Target, a Pseudomonadota alanine racemase N-terminal domain-containing protein (possibly one domain of it): MELFQVIHSVDRPKVAQTIARLAQEMGHCPEVFLQINTGEEPQKAGVMPSEADAFVAEARALDLPLRGLMCIPPVEEEPSLHFALLAKIAERNGLSGLSMGMSGDFESAIALGATHIRVGSAIFGERAYG

Starting binder, a 119-residue nanobody: QVQLAETGGGLVQPGGARTLSCAASESILFMGFVGWYRQAPGKPRELVAEIYRHGSKIYGDSLKGRFTISRDNAANTVNLQMNNLAPEDTALYYCNALVGIGRRPGFYWGQGTQVTVSS

This is the structural model for those sequences.
């Protein structure tokens, strides 16, 4: 039986560093998604799009099992633009995982390449929502 | 349907400066990003700079602060100020943008403008 565990809210370098330290102590690490603040909202989680490439490089230097990128678009903005931006940043960094889309916009997210969606606190992979 | 038009290319002496301008047929204020890429002969296209909707910016690795990207909202252009140009900066420079049209975002490219730095 296989247990699947994924961390979808690695939103800053300090969190990535803490996960890496704990993974060394535990001898294993779940897959991680780095959160990108595609809306550029100063009070929201995630690194700015301009910082994304450096954040990916740091996660790799920490030997984290990096699966991809995650975003939560601003409530009042059209989410598809943010999904396309996330996909572009992921592609530029050689990442295939896209954790984007929630109850209200998951169909748009899937059409734009989402591999994981969020419903409440639950995460659904590409075969779970297909 | 979205049109991007680059201007400002041409022949430049080493050490010189030049400003490239990308004029858009749609408002740049709501684009996900507008950016500049370049392609030198025999090389892959590479990132020069991008400016995201709310003003954050990224630059290509080899540019070392010689280039600055900015928006001119009144002119609806995104500009690339290039300083201290060298022969390795010779390339075709392209404007690129992420534009939302309804619920169908798209990536658009201009035709490019040639910058040639002669020795």
């Amino acid at each position: 039986m296989e247990l699947f565990q994924v961390i979808h809210s690695v939103d800053r370098p300090k969190v990535a560093q803490t996960i890496a330290r704990l993974a060394q102590e535990m001898g294993h690490c779940p897959e991680v998604f780095l959160q990108i603040n595609t809306g550029e909202e100063p009070q929201k989680a995630g690194v700015m799009p301009s910082e994304a490439d450096a954040f990916v490089a740091e996660a790799r230097a920490l030997d984290l099992p990096l699966r991809g990128l995650m975003c939560i678009p601003p409530v009042e903005e059209e989410p598809s633009l943010h999904f396309a931006l996330l996909a572009k940043i992921a592609e530029r960094n050689g990442l295939s995982g896209l954790s984007m889309g929630m109850s209200g916009d998951f169909e748009s997210a899937i059409a734009l390449g989402a591999t994981h969606i969020r419903v409440g606190s639950a995460i659904f992979g590409e075969r779970a929502y297909g | 349907q979205v049109q991007l038009a680059e201007t400002g290319g041409g022949l430049v002496q080493p050490g010189g400066a030049r400003t490239l301008s990308c004029a858009a047929s749609e408002s740049i204020l709501f684009m996900g990003f507008v950016g500049w890429y370049r392609q030198a002969p025999g090389k892959p296209r590479e990132l020069v700079a991008e400016i995201y909707r709310h003003g954050s910016k990224i630059y290509g690795d080899s540019l070392k602060g010689r280039f600055t990207i900015s928006r001119d909202n009144a002119a609806n252009t995104v500009n690339l100020q290039m300083n201290n140009l060298a022969p390795e900066d010779t390339a075709l420079y392209y404007c690129n943008a992420l534009v939302g049209i309804g619920r169908r975002p798209g990536f658009y490219w201009g035709q490019g403008t040639q910058v040639t730095v002669s020795s």

The site spans target helix residues, including Pro49, Ser50, Ser80, Leu81, Ala84, Leu85, Lys88, Arg92 and Leu112, and loops carrying Gly39, Glu40, Glu77 and Glu78. Numbering runs sequentially along each chain, not by an antibody scheme. All structures and mutation effects are inferred from computational predictions, not measured. Each design is compared with the parent sequence, the best one so far.

What is the expected binding outcome of F33E?

Result: Probably unchanged binding, so the parent sequence stays. In CDR1, Phe33 rests against target Leu85 and Lys88, whereas Glu33 forms a salt bridge with Lys88. The charge pair may roughly repay the lost packing.

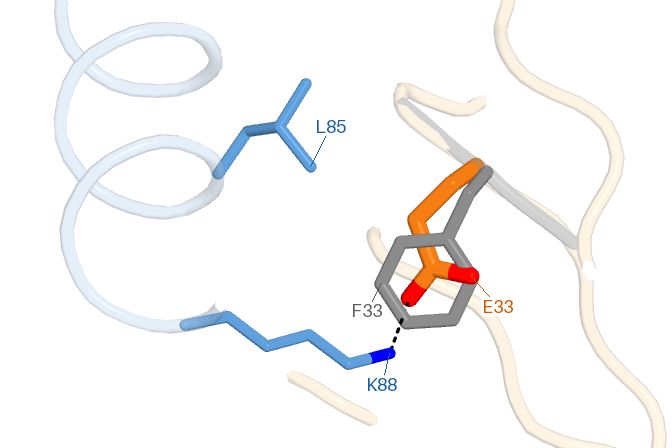
F33E beside target Leu85 and Lys88, with the old side chain gray, the new one orange and target residues blue. Only one of the repeated predictions is pictured each time, with dashes for its possible hydrogen bonds; only those that persist from model to model count as bonds in the text.

Might the H54R variant be expected to bind the target more poorly?

Result: No; it should bind better, and it becomes the parent sequence. In CDR2, Arg54 keeps histidine's packing and backbone hydrogen bond with target Glu40 and adds a hydrogen bond to the Gly39 backbone. A longer, positive side chain plausibly suits this acidic loop.

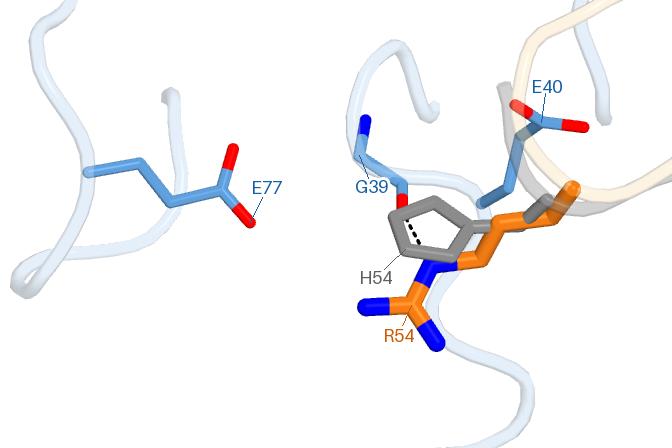
H54R with target Gly39, Glu40 and Glu77.

Is Y52F a predicted upgrade over the parent sequence for binding?

Result: No, it's a sideways move and is not kept. The CDR2 ring still lies against target Pro49, Ser50 and Leu85. Its hydrogen bond to Arg92 disappears, as does the one from binder Tyr37 to target Lys88, suggesting that the ring matters more than its hydroxyl.

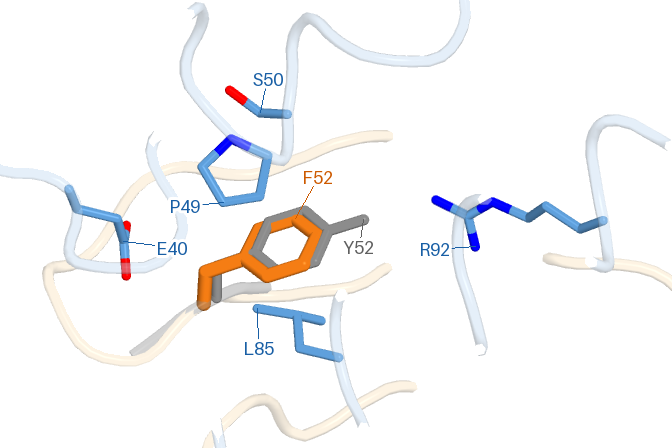
Y52F with target Pro49, Ser50, Leu85 and Arg92.

Can you tell whether Y52E+K57L compromises predicted binding?

Result: Yes, severely, and the pair is dropped. The model cannot place this binder reliably, so its contacts are unknown. In the parent's CDR2, Lys57 only grazes target Ser50, while Tyr52 covers Pro49, Ser50 and Leu85. Trading that ring for a charge is the likelier cause, though neither mutation is isolated.

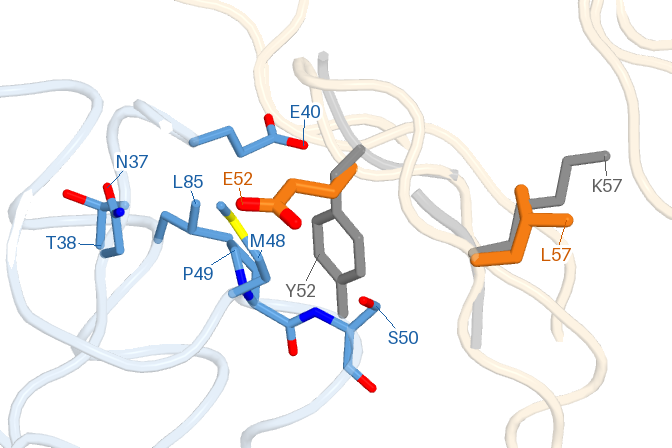
Y52E+K57L laid onto the parent's pose, near target Pro49, Ser50 and Leu85.

If Y52F+L98F went into the binder, would the modelled complex be more or less stable?

Result: Far less stable, so the parent sequence stays. No dependable arrangement emerges. Since Y52F alone is tolerated, suspicion falls on L98F or the combination. Leu98 in CDR3 nestles against target Leu81, Ala84 and Leu85, where a rigid aromatic ring may not fit.

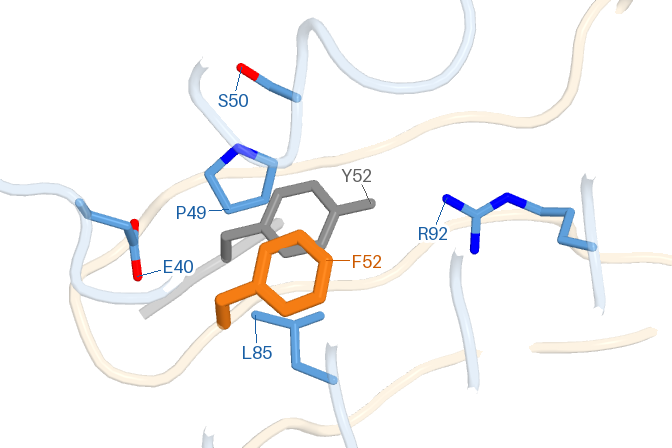
The Y52F mutation with target Pro49, Ser50, Leu85 and Arg92.

What is the expected binding outcome of Y52P?

Result: Probably greatly diminished binding, and it is discarded. The binder's placement becomes uncertain. Proline removes the ring that meets target Pro49, Ser50 and Leu85, and its constrained backbone may also distort CDR2.

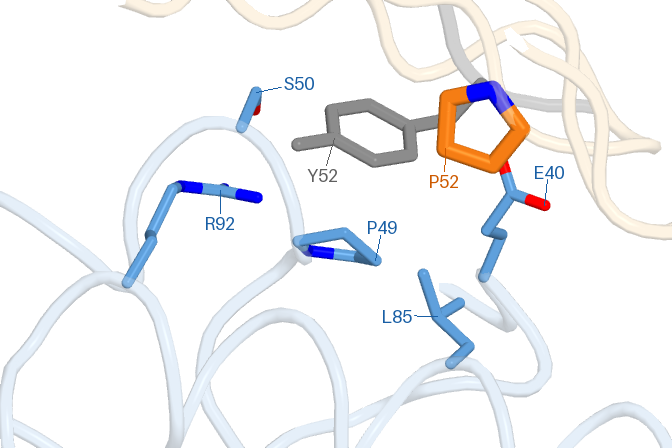
Y52P with target Pro49, Ser50, Leu85 and Arg92.

Might the G100S+F107W variant be expected to bind more poorly?

Result: Yes, much poorer binding is expected, and neither mutation is kept. In CDR3, Ser100 leans on target Leu81, which glycine only brushes. Phe107 contacts target Ala84 and Lys88, but Trp107 meets Leu85 and Lys88, while binder Phe33 shifts from Lys88 to Leu85. The larger ring may crowd the interface, though serine could share the blame.

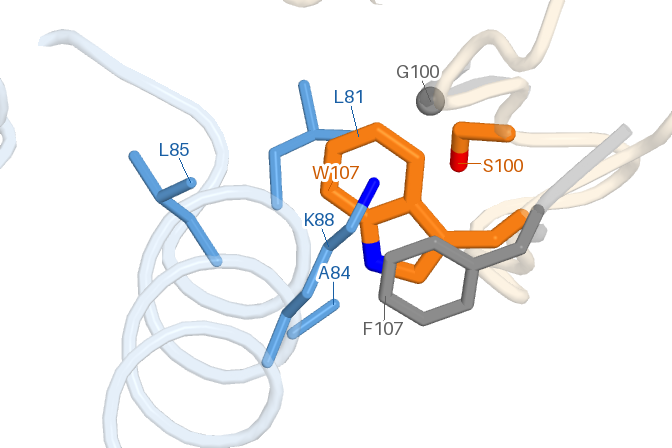
G100S+F107W with target Leu81, Ala84, Leu85 and Lys88.

Is P105D a predicted upgrade for binding?

Result: No, it's a large downgrade, so proline stays. Pro105 in CDR3 sits against target Ser80, Ala84 and Leu112, while Asp105 finds no lasting contact. This largely nonpolar patch probably offers a carboxylate little in return for shedding water.

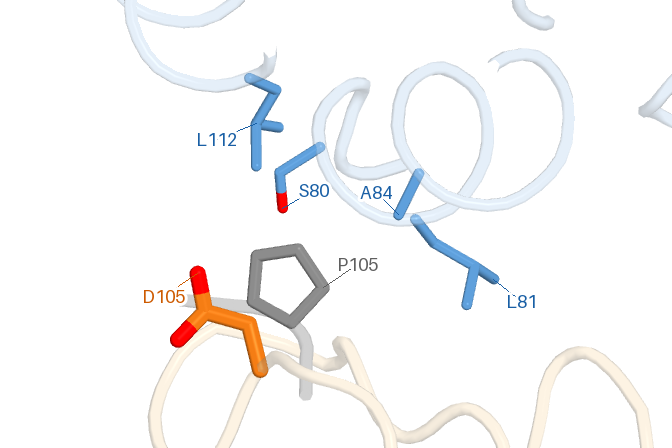
P105D with target Ser80, Leu81, Ala84 and Leu112.

Does E50K+R54H compromise predicted binding?

Result: Yes, severely, and the design is set aside. No trustworthy bound structure emerges. In CDR2, Glu50 forms salt bridges with target Lys88 and Arg92, which lysine would probably repel. R54H also undoes the earlier gain at the target's Gly39 loop, so both mutations may contribute.

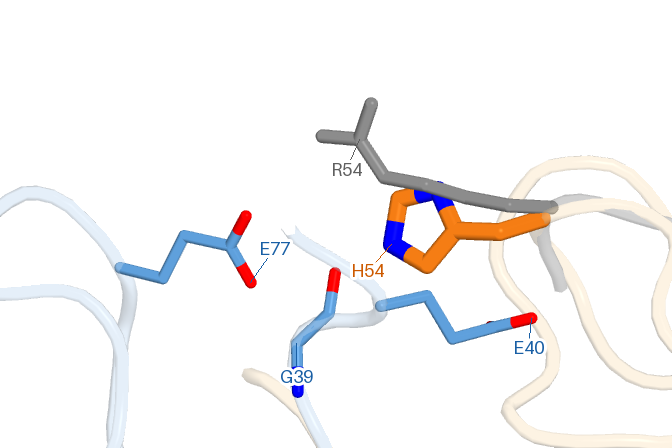
R54H laid onto the parent's pose, near target Gly39, Glu40 and Glu77.

If S56G+R103K went into the binder, would the modelled complex be more or less stable?

Result: More stable, and this becomes the parent sequence. In CDR2, Gly56 hydrogen-bonds to target Glu40 through its backbone, replacing serine's bond. In CDR3, Lys103 keeps arginine's packing against target Glu78 and gains a backbone hydrogen bond to Ser80. The loops may settle more comfortably, but neither mutation can be credited alone.

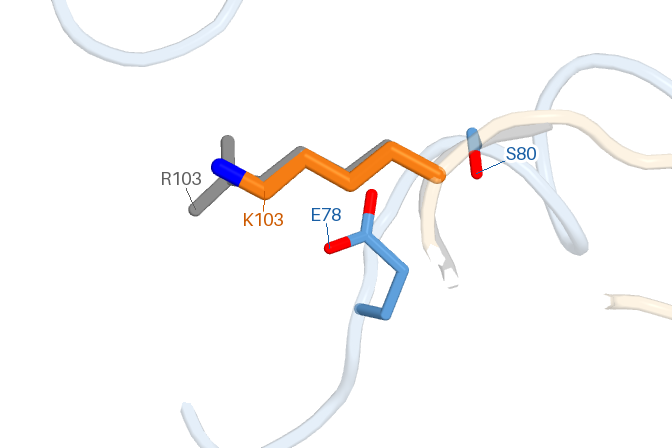
R103K with target Glu78 and Ser80.

What is the expected binding outcome of K57T+K103R?

Result: Probably unchanged binding, so the parent sequence stands. Binder position 57 still only skims target Ser50, and Arg103 matches lysine's contacts with target Glu78 and Ser80. Binder Gly56 loses its bond to Glu40 without evident cost, suggesting that neither this bond nor lysine at 103 is essential.

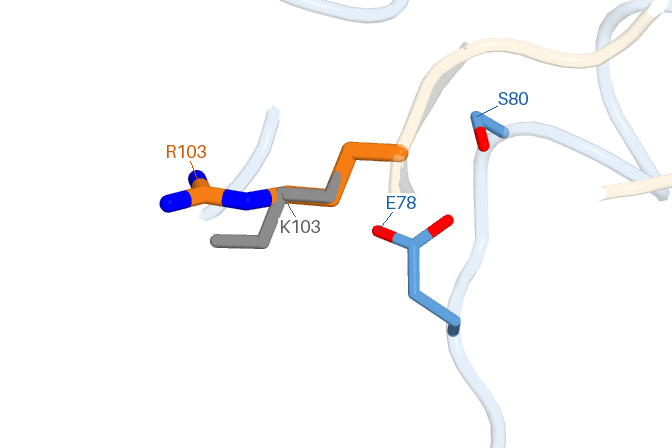
K103R with target Glu78 and Ser80.

Might the L98M variant be expected to bind more poorly?

Result: Yes, poorer binding is expected, and leucine stays. Both side chains touch target Leu81, Ala84 and Leu85, so the contacts do not explain the loss. Branched leucine may fit more snugly than flexible methionine.

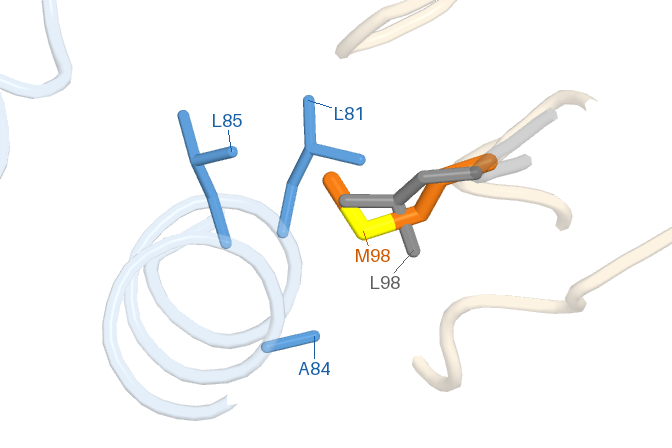
L98M with target Leu81, Ala84 and Leu85.

Is K103H+P105R a predicted upgrade over the parent sequence?

Result: No, it's a downgrade and is dropped. His103 loses lysine's hold on target Glu78 and Ser80. Of proline's contacts with target Ser80, Leu81, Ala84 and Leu112, Arg105 retains only the last. Binder Gly56 also loses its bond to Glu40. A looser CDR3 is a likely explanation, with either mutation possibly responsible.

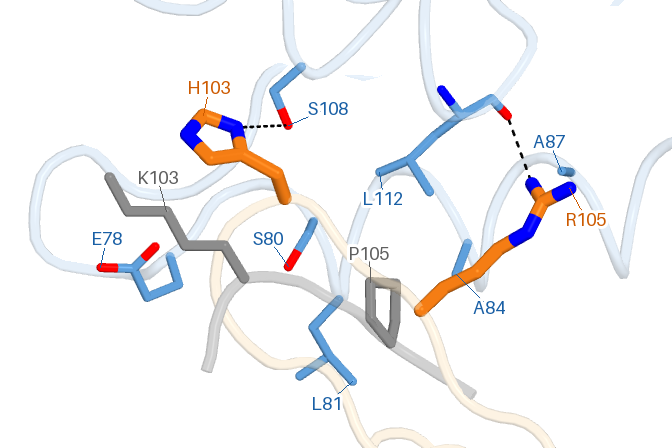
K103H+P105R with target Glu78, Ser80, Leu81, Ala84 and Leu112.

Can you tell whether R54P+F107D compromises predicted binding?

Result: Yes, heavily, so the parent sequence stays. The model finds no reliable docking. In the parent, Arg54 engages target Glu40 and forms a salt bridge with Glu77, while Phe107 lies on target Ala84 and Lys88. Proline removes the positive charge and aspartate the nonpolar ring; either loss could be damaging.

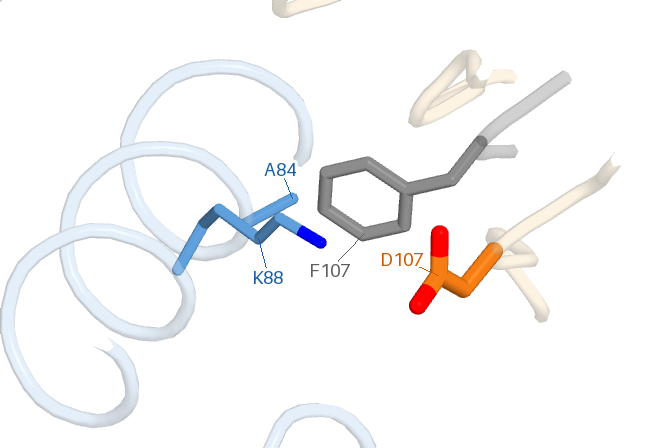
F107D with target Ala84 and Lys88.

If F30S+G100L went into the binder, would the modelled complex be more or less stable?

Result: More stable, and both mutations are carried forward. Position 30 in CDR1 hardly reaches target Leu81 before or after. Leu100, however, turns glycine's glancing contact into packing against target Glu78 and Leu81. That added nonpolar surface is a plausible explanation, although G100L is not tested alone.

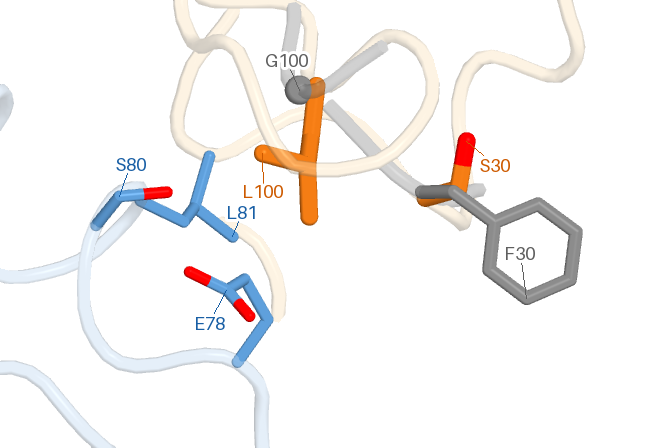
F30S+G100L with target Glu78, Ser80 and Leu81.

What is the expected binding outcome of S30D?

Result: Probably unchanged binding, and serine stays. Either residue makes only faint contact with target Leu81, so the new charge probably remains in water at the interface's edge.

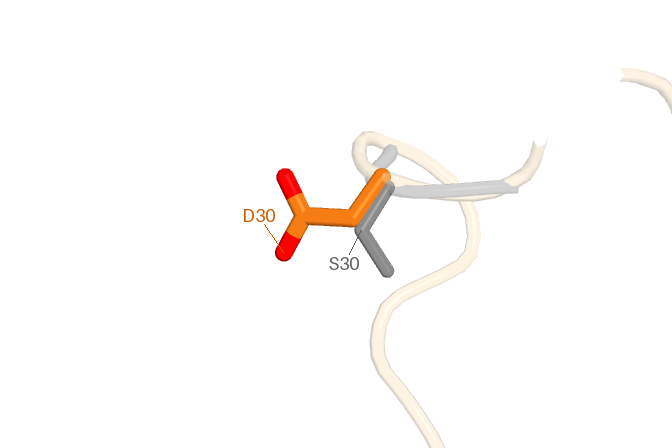
S30D, with no target residue close enough to be drawn.

Might the F107I variant be expected to bind more poorly?

Result: No; binding should be similar, and the parent sequence is retained. Ile107 loses contact with target Ala84 but still rests on Lys88. A nonpolar side chain against that lysine's hydrocarbon stem may suffice without a ring.

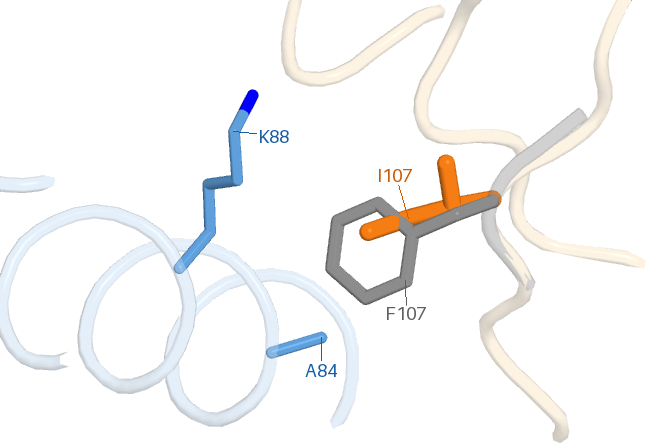
F107I with target Ala84 and Lys88.

Is E50D+R54K a predicted upgrade for binding?

Result: No, it's a sideways move and is not adopted. Asp50 preserves the salt bridges to target Lys88 and Arg92. Lys54 keeps arginine's contacts with target Glu40 and adds a hydrogen bond to the Gly39 backbone, absent in the current parent. Charge seems to matter more here than exact length.

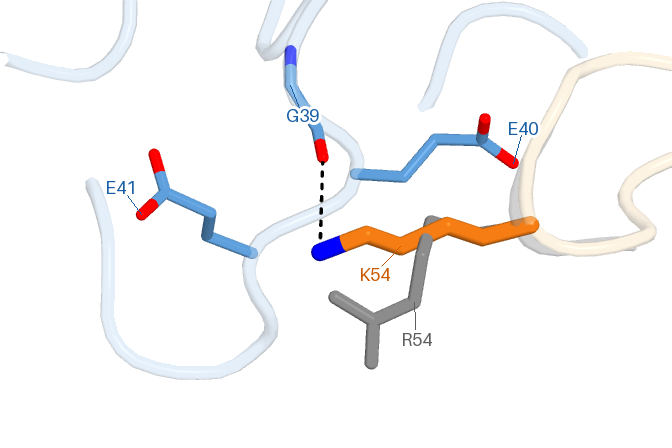
R54K with target Gly39, Glu40 and Glu41.

The best design overall carries F30S+H54R+S56G+G100L+R103K and is predicted to bind far better than the start, with a confidently modelled interface.

Its sequence: QVQLAETGGGLVQPGGARTLSCAASESILSMGFVGWYRQAPGKPRELVAEIYRRGGKIYGDSLKGRFTISRDNAANTVNLQMNNLAPEDTALYYCNALVLIGKRPGFYWGQGTQVTVSS

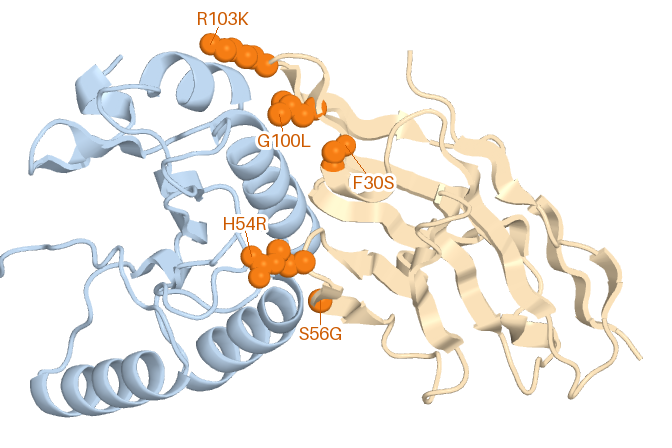
The whole final complex, with the target pale blue, the binder pale orange and side chains that differ from the start as orange spheres.

Against this target, the predictions favor a binder that covers the helical patch around Leu81, Ala84, Leu85 and Leu112 with well-sized nonpolar side chains. On the binder, that means leucine at 98, proline at 105, tyrosine or phenylalanine at 52, and phenylalanine or isoleucine at 107. Leu100, favored together with Ser30, extends the packing.

Around that patch, they favor complementary charges: an acid at binder position 50 facing target Lys88 and Arg92, arginine or lysine at 54 beside target Glu40, and either of those at 103 beside target Glu78. Binder Gly56 is favored in combination with Lys103, while positions 30, 33 and 57 show some latitude.

The predictions disfavor proline at 52, methionine at 98 and aspartate at 105. On the less certain evidence of paired mutations, they also argue against reversing the charge at 50, glutamate at 52, proline at 54, phenylalanine at 98, histidine at 103, arginine at 105, and tryptophan or aspartate at 107.